Target, a bacterial thioesterase superfamily protein: MSETVQPPRNFDDANPEDGLGGALGIVRTLYMDAEKGRAAIECRAEMRMCHSGGVVQGGFVTGWIDAAMARAAMCATEFKQTPMSLEIKISFFRPAQPGLLKAEAWIERRGRSTMFLEGHLLDASGEVLAKGTSTVRMMPLIDMSKPRDKSVNG

Starting binder: STAKELIERIRNGEKIKKKIEERIEKIKNGELDVDKDEAAKIEENLEENKSRLALLKSAFNEYLVFLQMRLMKKKGMSEEEAREYVKKLKAEL

The two are predicted to dock like this:
């Protein structure tokens, strides 16, 4: 007998992330595996993201794979570090069309302050539509996210 | 812990944002007289703080999703128990 296993719902499914995540149509995180250095997200490709022929623009494909790669890198450091992209390369194998898509990514190689990330964009059938690679510099998350207080000069 | 550090930084960022917003309100009300160049810099600093705070909050939400999944995998919590735990952490903001 076969069983269908559904990914767990994120705690904020009804209130998705604003900003870049909303602009990219990221629906939810499917998994983040810190030990394996892997992550996956579900994305909704919409007509607004497409060329006139109904094919998703490469920039969105790039953005989805990059978002998955960032999650893989961050979760592997238990969110103590964030990646700063030095290089991103995308190979487009098949057109992406409107519908639900999956981007999954992993750490291919890990150095002291550098990670080499790879990822796939997949359609609902599991067909690989595109592949990404990235070289990133890992930076402390807390330091990069500090708010500034210079205008109030304490 | 990562959660404590992120909460602290978010709370601090909110306090700084409020300080800048109060200063801008004083300029608009005439309670503080600054030239146009300084007023523009204060507005720019507010926008920078908003952007950095938004990034920090986004990272915190992604961390909570990660923590939810880790609790399910490592501690055997049900999906509902893990979701409620991280919702309580977010509510501490």
């Amino acid at each position: 007998m076969s069983e269908t296993v559904q990914p767990p719902r994120n705690f904020d499914d009804a209130n998705p992330e604003d900003g870049l995540g909303g602009a990219l149509g990221i629906v939810r995180t499917l998994y983040m595996d810190a030990e394996k250095g892997r992550a996956a997200i579900e994305c909704r490709a919409e007509m607004r993201m497409c060329h006139s022929g109904g094919v998703v623009q490469g920039g969105f494909v790039t953005g989805w794979i990059d978002a998955a790669m960032a999650r893989a890198a961050m979760c592997a450091t238990e969110f103590k570090q964030t990646p700063m992209s030095l290089e991103i390369k995308i190979s487009f194998f098949r057109p992406a069309q409107p519908g639900l898509l999956k981007a999954e990514a992993w750490i291919e190689r890990r150095g002291r302050s550098t990670m080499f990330l790879e990822g796939h964009l997949l359609d609902a059938s599991g067909e690989v539509l595109a592949k990404g690679t990235s070289t990133v510099r890992m930076m402390p998350l807390i330091d990069m996210s500090k708010p500034r207080d210079k205008s109030v000069n304490g | 812990s990562t959660a404590k550090e992120l909460i602290e930084r978010i709370r601090n960022g909110e306090k700084i944002k409020k300080k800048i917003e109060e200063r801008i309100e004083k300029i608009k009300n005439g309670e503080l007289d600054v030239d146009k160049d300084e007023a523009a810099k204060i507005e720019e600093n507010l926008e920078e703080n908003k952007s950095r705070l938004a990034l920090l909050k986004s990272a915190f939400n992604e961390y909570l999703v990660f923590l939810q999944m880790r609790l399910m995998k490592k501690k055997g919590m049900s999906e509902e128990e893990a979701r409620e735990y991280v919702k309580k952490l977010k509510a501490e903001l």

All structures and binding effects reported here were predicted by computation, and none was measured.

## Candidate 1: T2L/L64M

In the starting binder, which served as the first lead, T2 on helix 1 grazed target E78, F79 and K80, and L64 on helix 2 rested against target F11. In the predictions, T2L/L64M seemed to leave affinity intact, and it was not adopted. L2 packed against target F79 and I142, while M64 had no stable partner. A hydrophobic gain at one site may have offset a loss at the other.

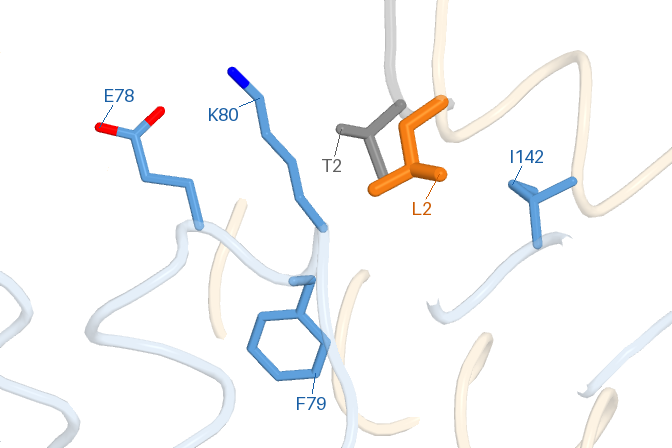
T2L beside target E78, F79, K80 and I142, with the old side chain in gray, the new one in orange and target residues in blue. These views use one predicted model apiece and draw its polar contacts as dashes; the text follows the consensus of the predictions, so the two can differ.

## Candidate 2: Q68M/K73Y

On binder helix 2, Q68 hydrogen-bonded to the backbone of target R9 and F11 and touched N10, while K73 only brushed target D33. The predicted outcome of Q68M/K73Y was a binder likely looser than the current lead, and the pair was dropped. Y73 reached target V5 and bonded to the backbone of Q6, but M68 merely lay against target F11. Methionine cannot reproduce the hydrogen bonds of glutamine's amide, a plausible cause, although neither mutation was tested alone.

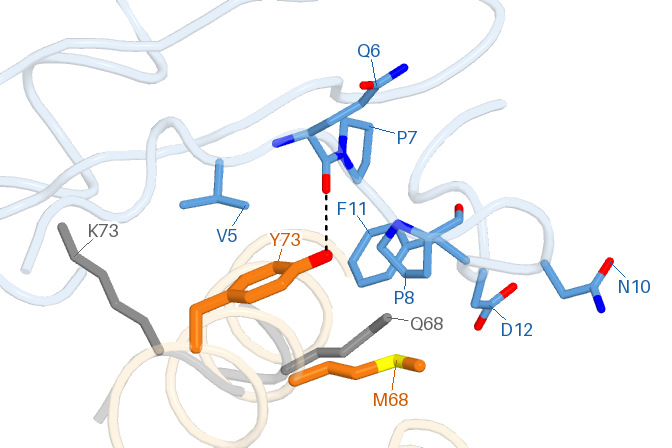
Q68M and K73Y with target V5 to P8 and N10 to D12.

## Candidate 3: V65S/R83E

Binder V65, on helix 2, sat among target N10, F11, T29 and M32. Binder R83, on helix 3, touched target F11 near the like-charged target R9. The predictions flagged V65S/R83E as probably looser than the current lead, which was retained. E83 formed a salt bridge with target R9, but S65 made only glancing contacts, and binder Q68 lost its bond to the target R9 backbone. Serine may have been too small to fill the site, at a cost the salt bridge did not cover.

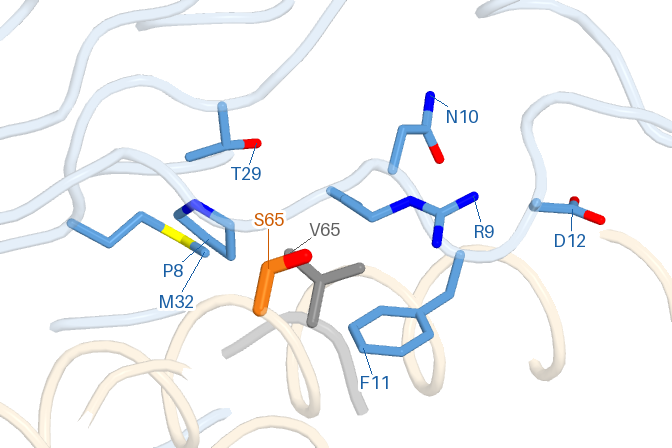
V65S with target P8 to D12, T29 and M32.

## Candidate 4: N49T/L64N

Both mutations lay on binder helix 2, where N49 skimmed target P147 and L64 contacted target F11. N49T/L64N appeared to preserve predicted affinity and was not carried forward. T49 grazed target M144, and N64 held no lasting contact. The binder shifted, so that its R9 bonded to the backbone of target L141 and I142 while its R52 lost a bond to target M144. These changes may have balanced, and the leucine at position 64 appeared dispensable.

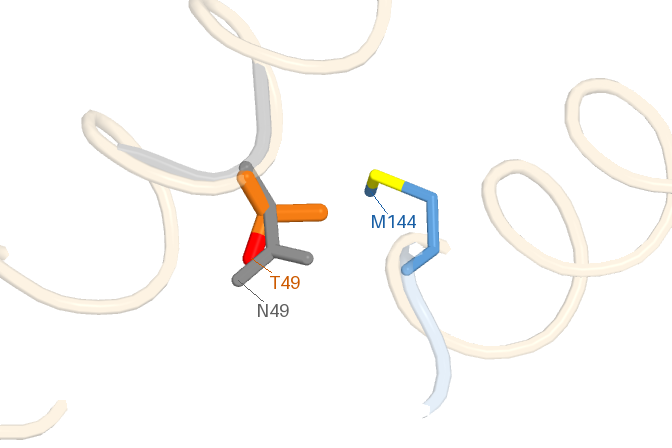
N49T near target M144, with the old binder laid onto the new pose.

## Candidate 5: T2E/M72D

Binder T2 lay at the fringe of target E78, F79 and K80, and M72 on helix 2 leaned on target P8. For T2E/M72D, the modelled result was a binder likely looser than the current lead, so both mutations were discarded. E2 lay against target K80, D72 lost hold of target P8, and the pose moved. Aspartate is a poor partner for a nonpolar proline ring, which may account for the decline, but its effect could not be separated from that of T2E.

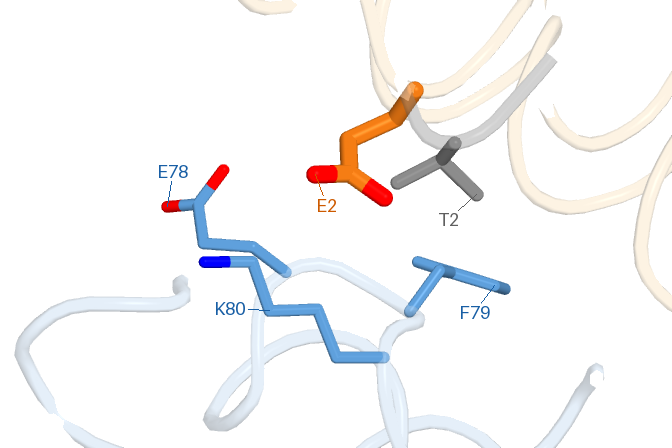
T2E with target E78, F79 and K80.

## Candidate 6: L6F/R83F

Binder L6, on helix 1, lightly touched target L141 and I142, while R83 lay on target F11 close to target R9. L6F/R83F was flagged as probably indistinguishable from the current lead in predicted affinity, and the lead stood. F6 packed against target L141, and F83 against target R9 and F11. Binder R52, however, lost its bonds to the backbone of target M144 and K146, possibly cancelling any benefit from the aromatic rings.

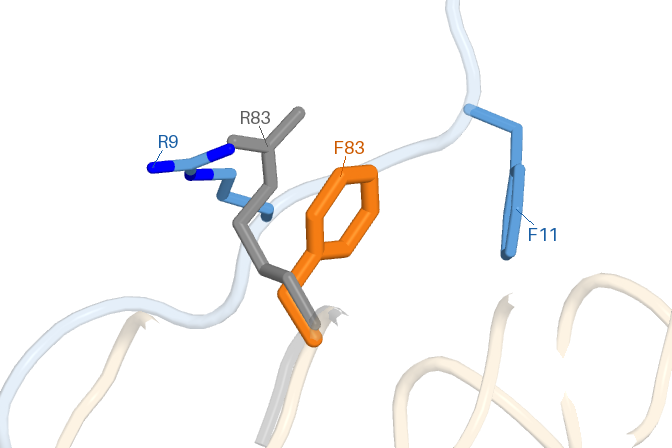
R83F with target R9 and F11, the old binder superimposed on the new pose.

## Candidate 7: N49M/R52S

Binder N49 scarcely reached target P147. Nearby on helix 2, R52 bonded to the backbone of target M144 and K146 and lay against P147 and the like-charged R148. N49M/R52S seemed to leave computed affinity unchanged and was not kept. M49 found no steady partner, S52 only grazed target M144, and binder E62 gained a hydrogen bond to target T29. The arginine's contacts were apparently worth little overall, perhaps because repulsion offset them.

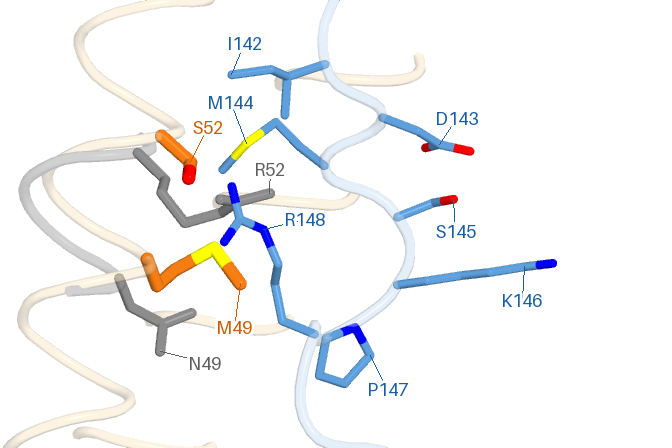
R52S and N49M beside the target stretch from I142 to R148.

## Candidate 8: I16L/R83E

Binder I16, on helix 1, contacted target P147, and R83 sat against target F11 near target R9. The prediction for I16L/R83E was a binder likely on par with the current lead, which stayed in place. L16 brushed target M144, and E83 made no stable contact, lacking the salt bridge seen in candidate 3. That R83E was tolerated here pointed to V65S as the likelier liability in that earlier pair, without proving it.

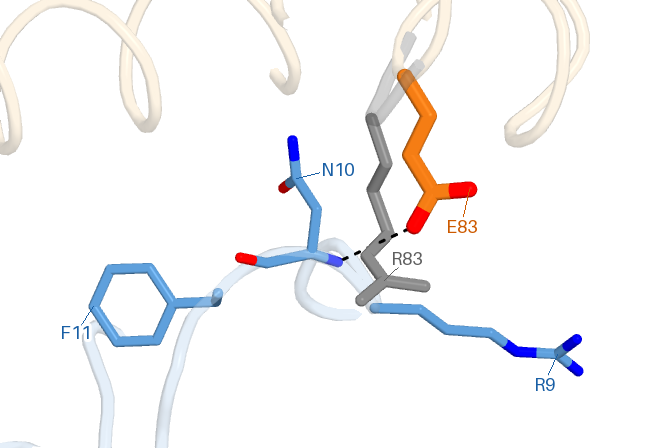
R83E with target R9, N10 and F11.

## Candidate 9: N12D

Binder N12, on helix 1, had no persistent contact with the target. The predictions flagged N12D as probably tighter than the current lead, and it became the new lead. D12 had no persistent contact either, but elsewhere on helix 1, T2 met target F79, E5 met target L141, and R9 bonded to the target L141 backbone. On helix 2, R52 lost its bond to target M144 and moved clear of the like-charged target R148. The added negative charge may have acted indirectly, since local contacts did not explain the gain.

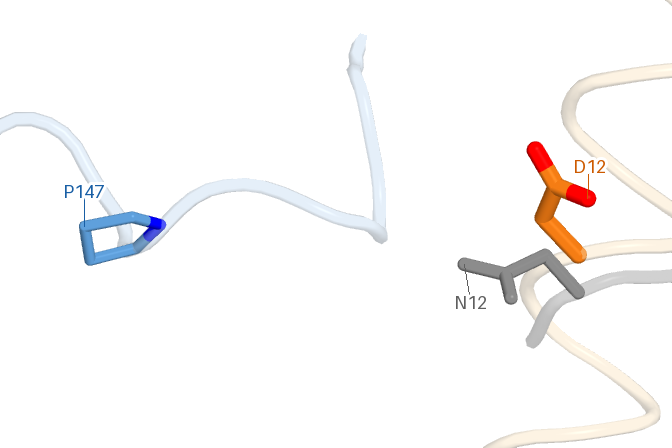
N12D shown with target P147.

## Candidate 10: L6F/E62I

In the current lead, binder L6 rested on target L141, while E62 on helix 2 formed a salt bridge with target R71 and touched F79. L6F/E62I seemed to enhance predicted affinity, and both mutations were carried forward with N12D. F6 contacted target F79 as well as L141. I62 gave up the salt bridge and settled among target M32, R71, M74 and F79. This largely nonpolar patch may suit a branched hydrocarbon better than a carboxylate. L6F had brought no gain in candidate 6, but its partner and background differed there, so the credit remained with the pair.

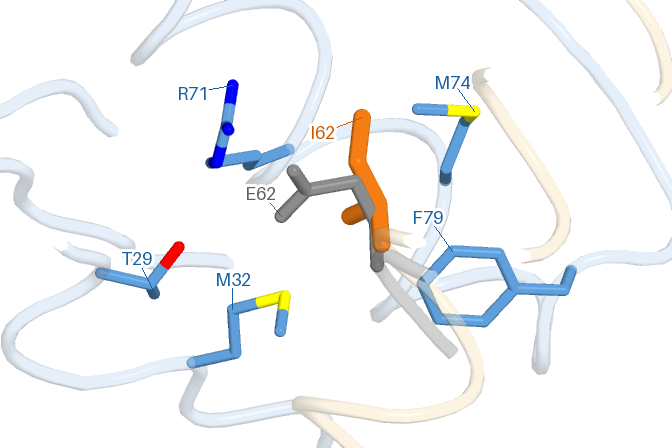
E62I among target T29, M32, R71, M74 and F79.

## Candidate 11: R70E

Binder R70, on helix 2, formed a salt bridge with target E78. The computed outcome of the charge reversal R70E was a binder likely on par with the current lead, and arginine was retained. E70 made no lasting contact, and binder F66 also lost touch with target E78. The salt bridge probably contributed little, as is common when water competes for both charges.

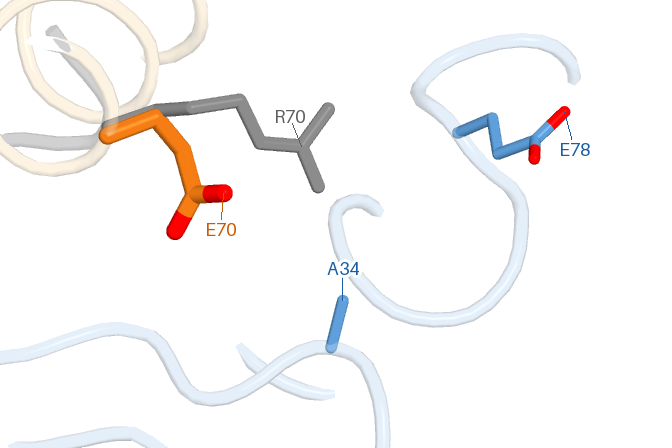
R70E with target A34 and E78.

## Candidate 12: A59I/N61D

On binder helix 2, A59 touched target L141, and N61 skimmed target F11, D12 and D18. A59I/N61D was flagged in the modelling as probably tighter than the current lead, which it replaced. I59 packed against target M74 and T82, whereas D61 remained marginal to target F11 and D12. Binder T2 gained a hydrogen bond to target K80, and binder R9 bonded to the backbone of target L141 and I142. The larger side chain at 59 plausibly extended the nonpolar cluster around binder I62, though a contribution from D61 could not be excluded.

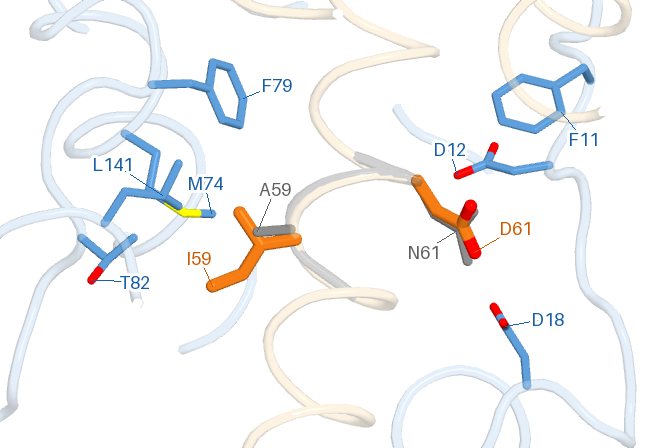
A59I and N61D with target F11, D12, D18, M74, F79, T82 and L141.

## Candidate 13: I62Y

Binder I62 was surrounded by target M32, R71, M74 and F79. I62Y seemed to diminish predicted affinity, and isoleucine was kept. Y62 still contacted target R71 and F79 but lost both methionines. Because this mutation came alone, it suggested that shape mattered here: a long, flat ring with a polar tip probably fitted the patch less well than a compact, branched side chain.

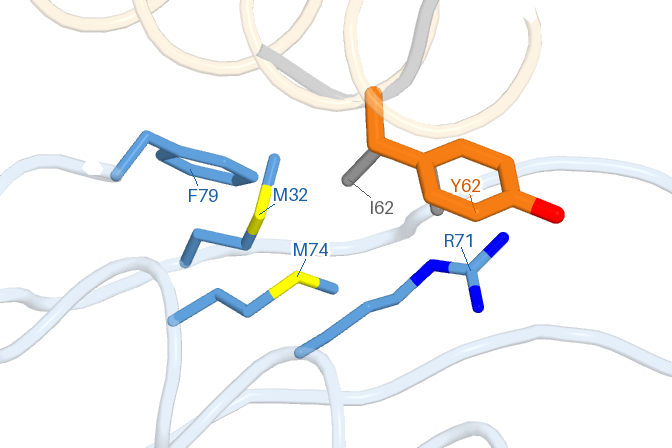
I62Y with target M32, R71, M74 and F79.

## Candidate 14: R9K/Y63F

Binder R9, on helix 1, bonded to the backbone of target L141 and I142 and touched D143, while Y63 on helix 2 lay against target F79. R9K/Y63F gave a binder predicted to be roughly on par with the current lead and was not adopted. K9 exchanged the backbone bonds for packing against target L141 and a salt bridge with D143, possibly an even trade. F63 still met target F79, suggesting that the tyrosine hydroxyl added little.

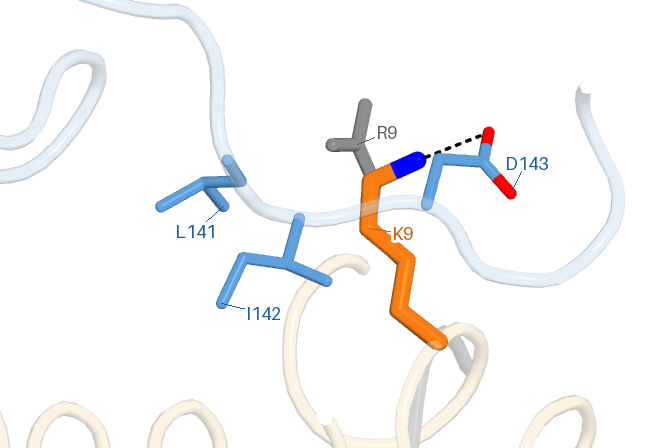
R9K with target L141, I142 and D143.

## Candidate 15: V65E

Binder V65 nestled among target N10, F11, T29 and M32. The predictions flagged V65E as probably indistinguishable from the current lead, so valine stayed. E65 hydrogen-bonded to target T29 and formed a salt bridge with R71, while binder L64 lost target F11 and binder Q68 lost its contacts with target R9 and N10. Unlike serine, glutamate was apparently long enough to find polar partners that made up for the lost packing.

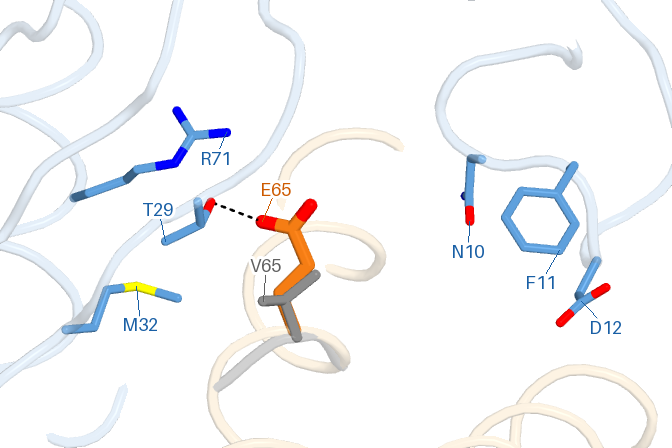
V65E with target N10, F11, D12, T29, M32 and R71.

## The final design

The best design carried L6F/N12D/A59I/N61D/E62I, from candidates 9, 10 and 12. It was predicted to bind far better than the starting binder, and its interface was modelled with confidence.

Final binder: STAKEFIERIRDGEKIKKKIEERIEKIKNGELDVDKDEAAKIEENLEENKSRLALLKSIFDIYLVFLQMRLMKKKGMSEEEAREYVKKLKAEL

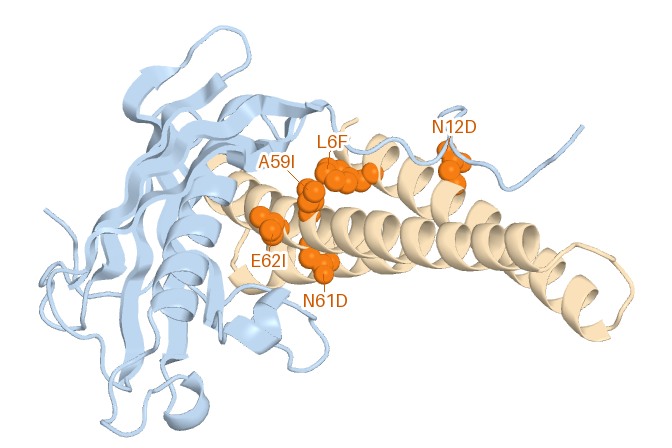
The whole final complex, with the target in pale blue, the binder in pale orange and side chains that differ from the start as orange spheres.

## What the predictions favored

The predictions favored a nonpolar face on binder helix 2. Its branched I59 and I62 together covered target M32, M74, F79 and T82, with the aromatic Y63 and F66 also against target F79. Helix 1 added F6 against target F79 and L141, and a positive residue at position 9 beside target L141 to D143, where either arginine or lysine served. Aspartate was favored at binder position 12 for no evident local reason.

Near the target's N terminus, the favored designs kept binder Q68 for backbone hydrogen bonds and the nonpolar M72 against target P8. Binder position 65 accepted valine for packing or glutamate for polar bonds. Binder positions 49, 52, 64, 70 and 83 tolerated the changes made in at least one candidate.

The clearest thing to avoid was tyrosine at binder position 62. Serine at 65, methionine at 68 and aspartate at 72 also accompanied weaker predicted binding, although each was tested only alongside a second mutation.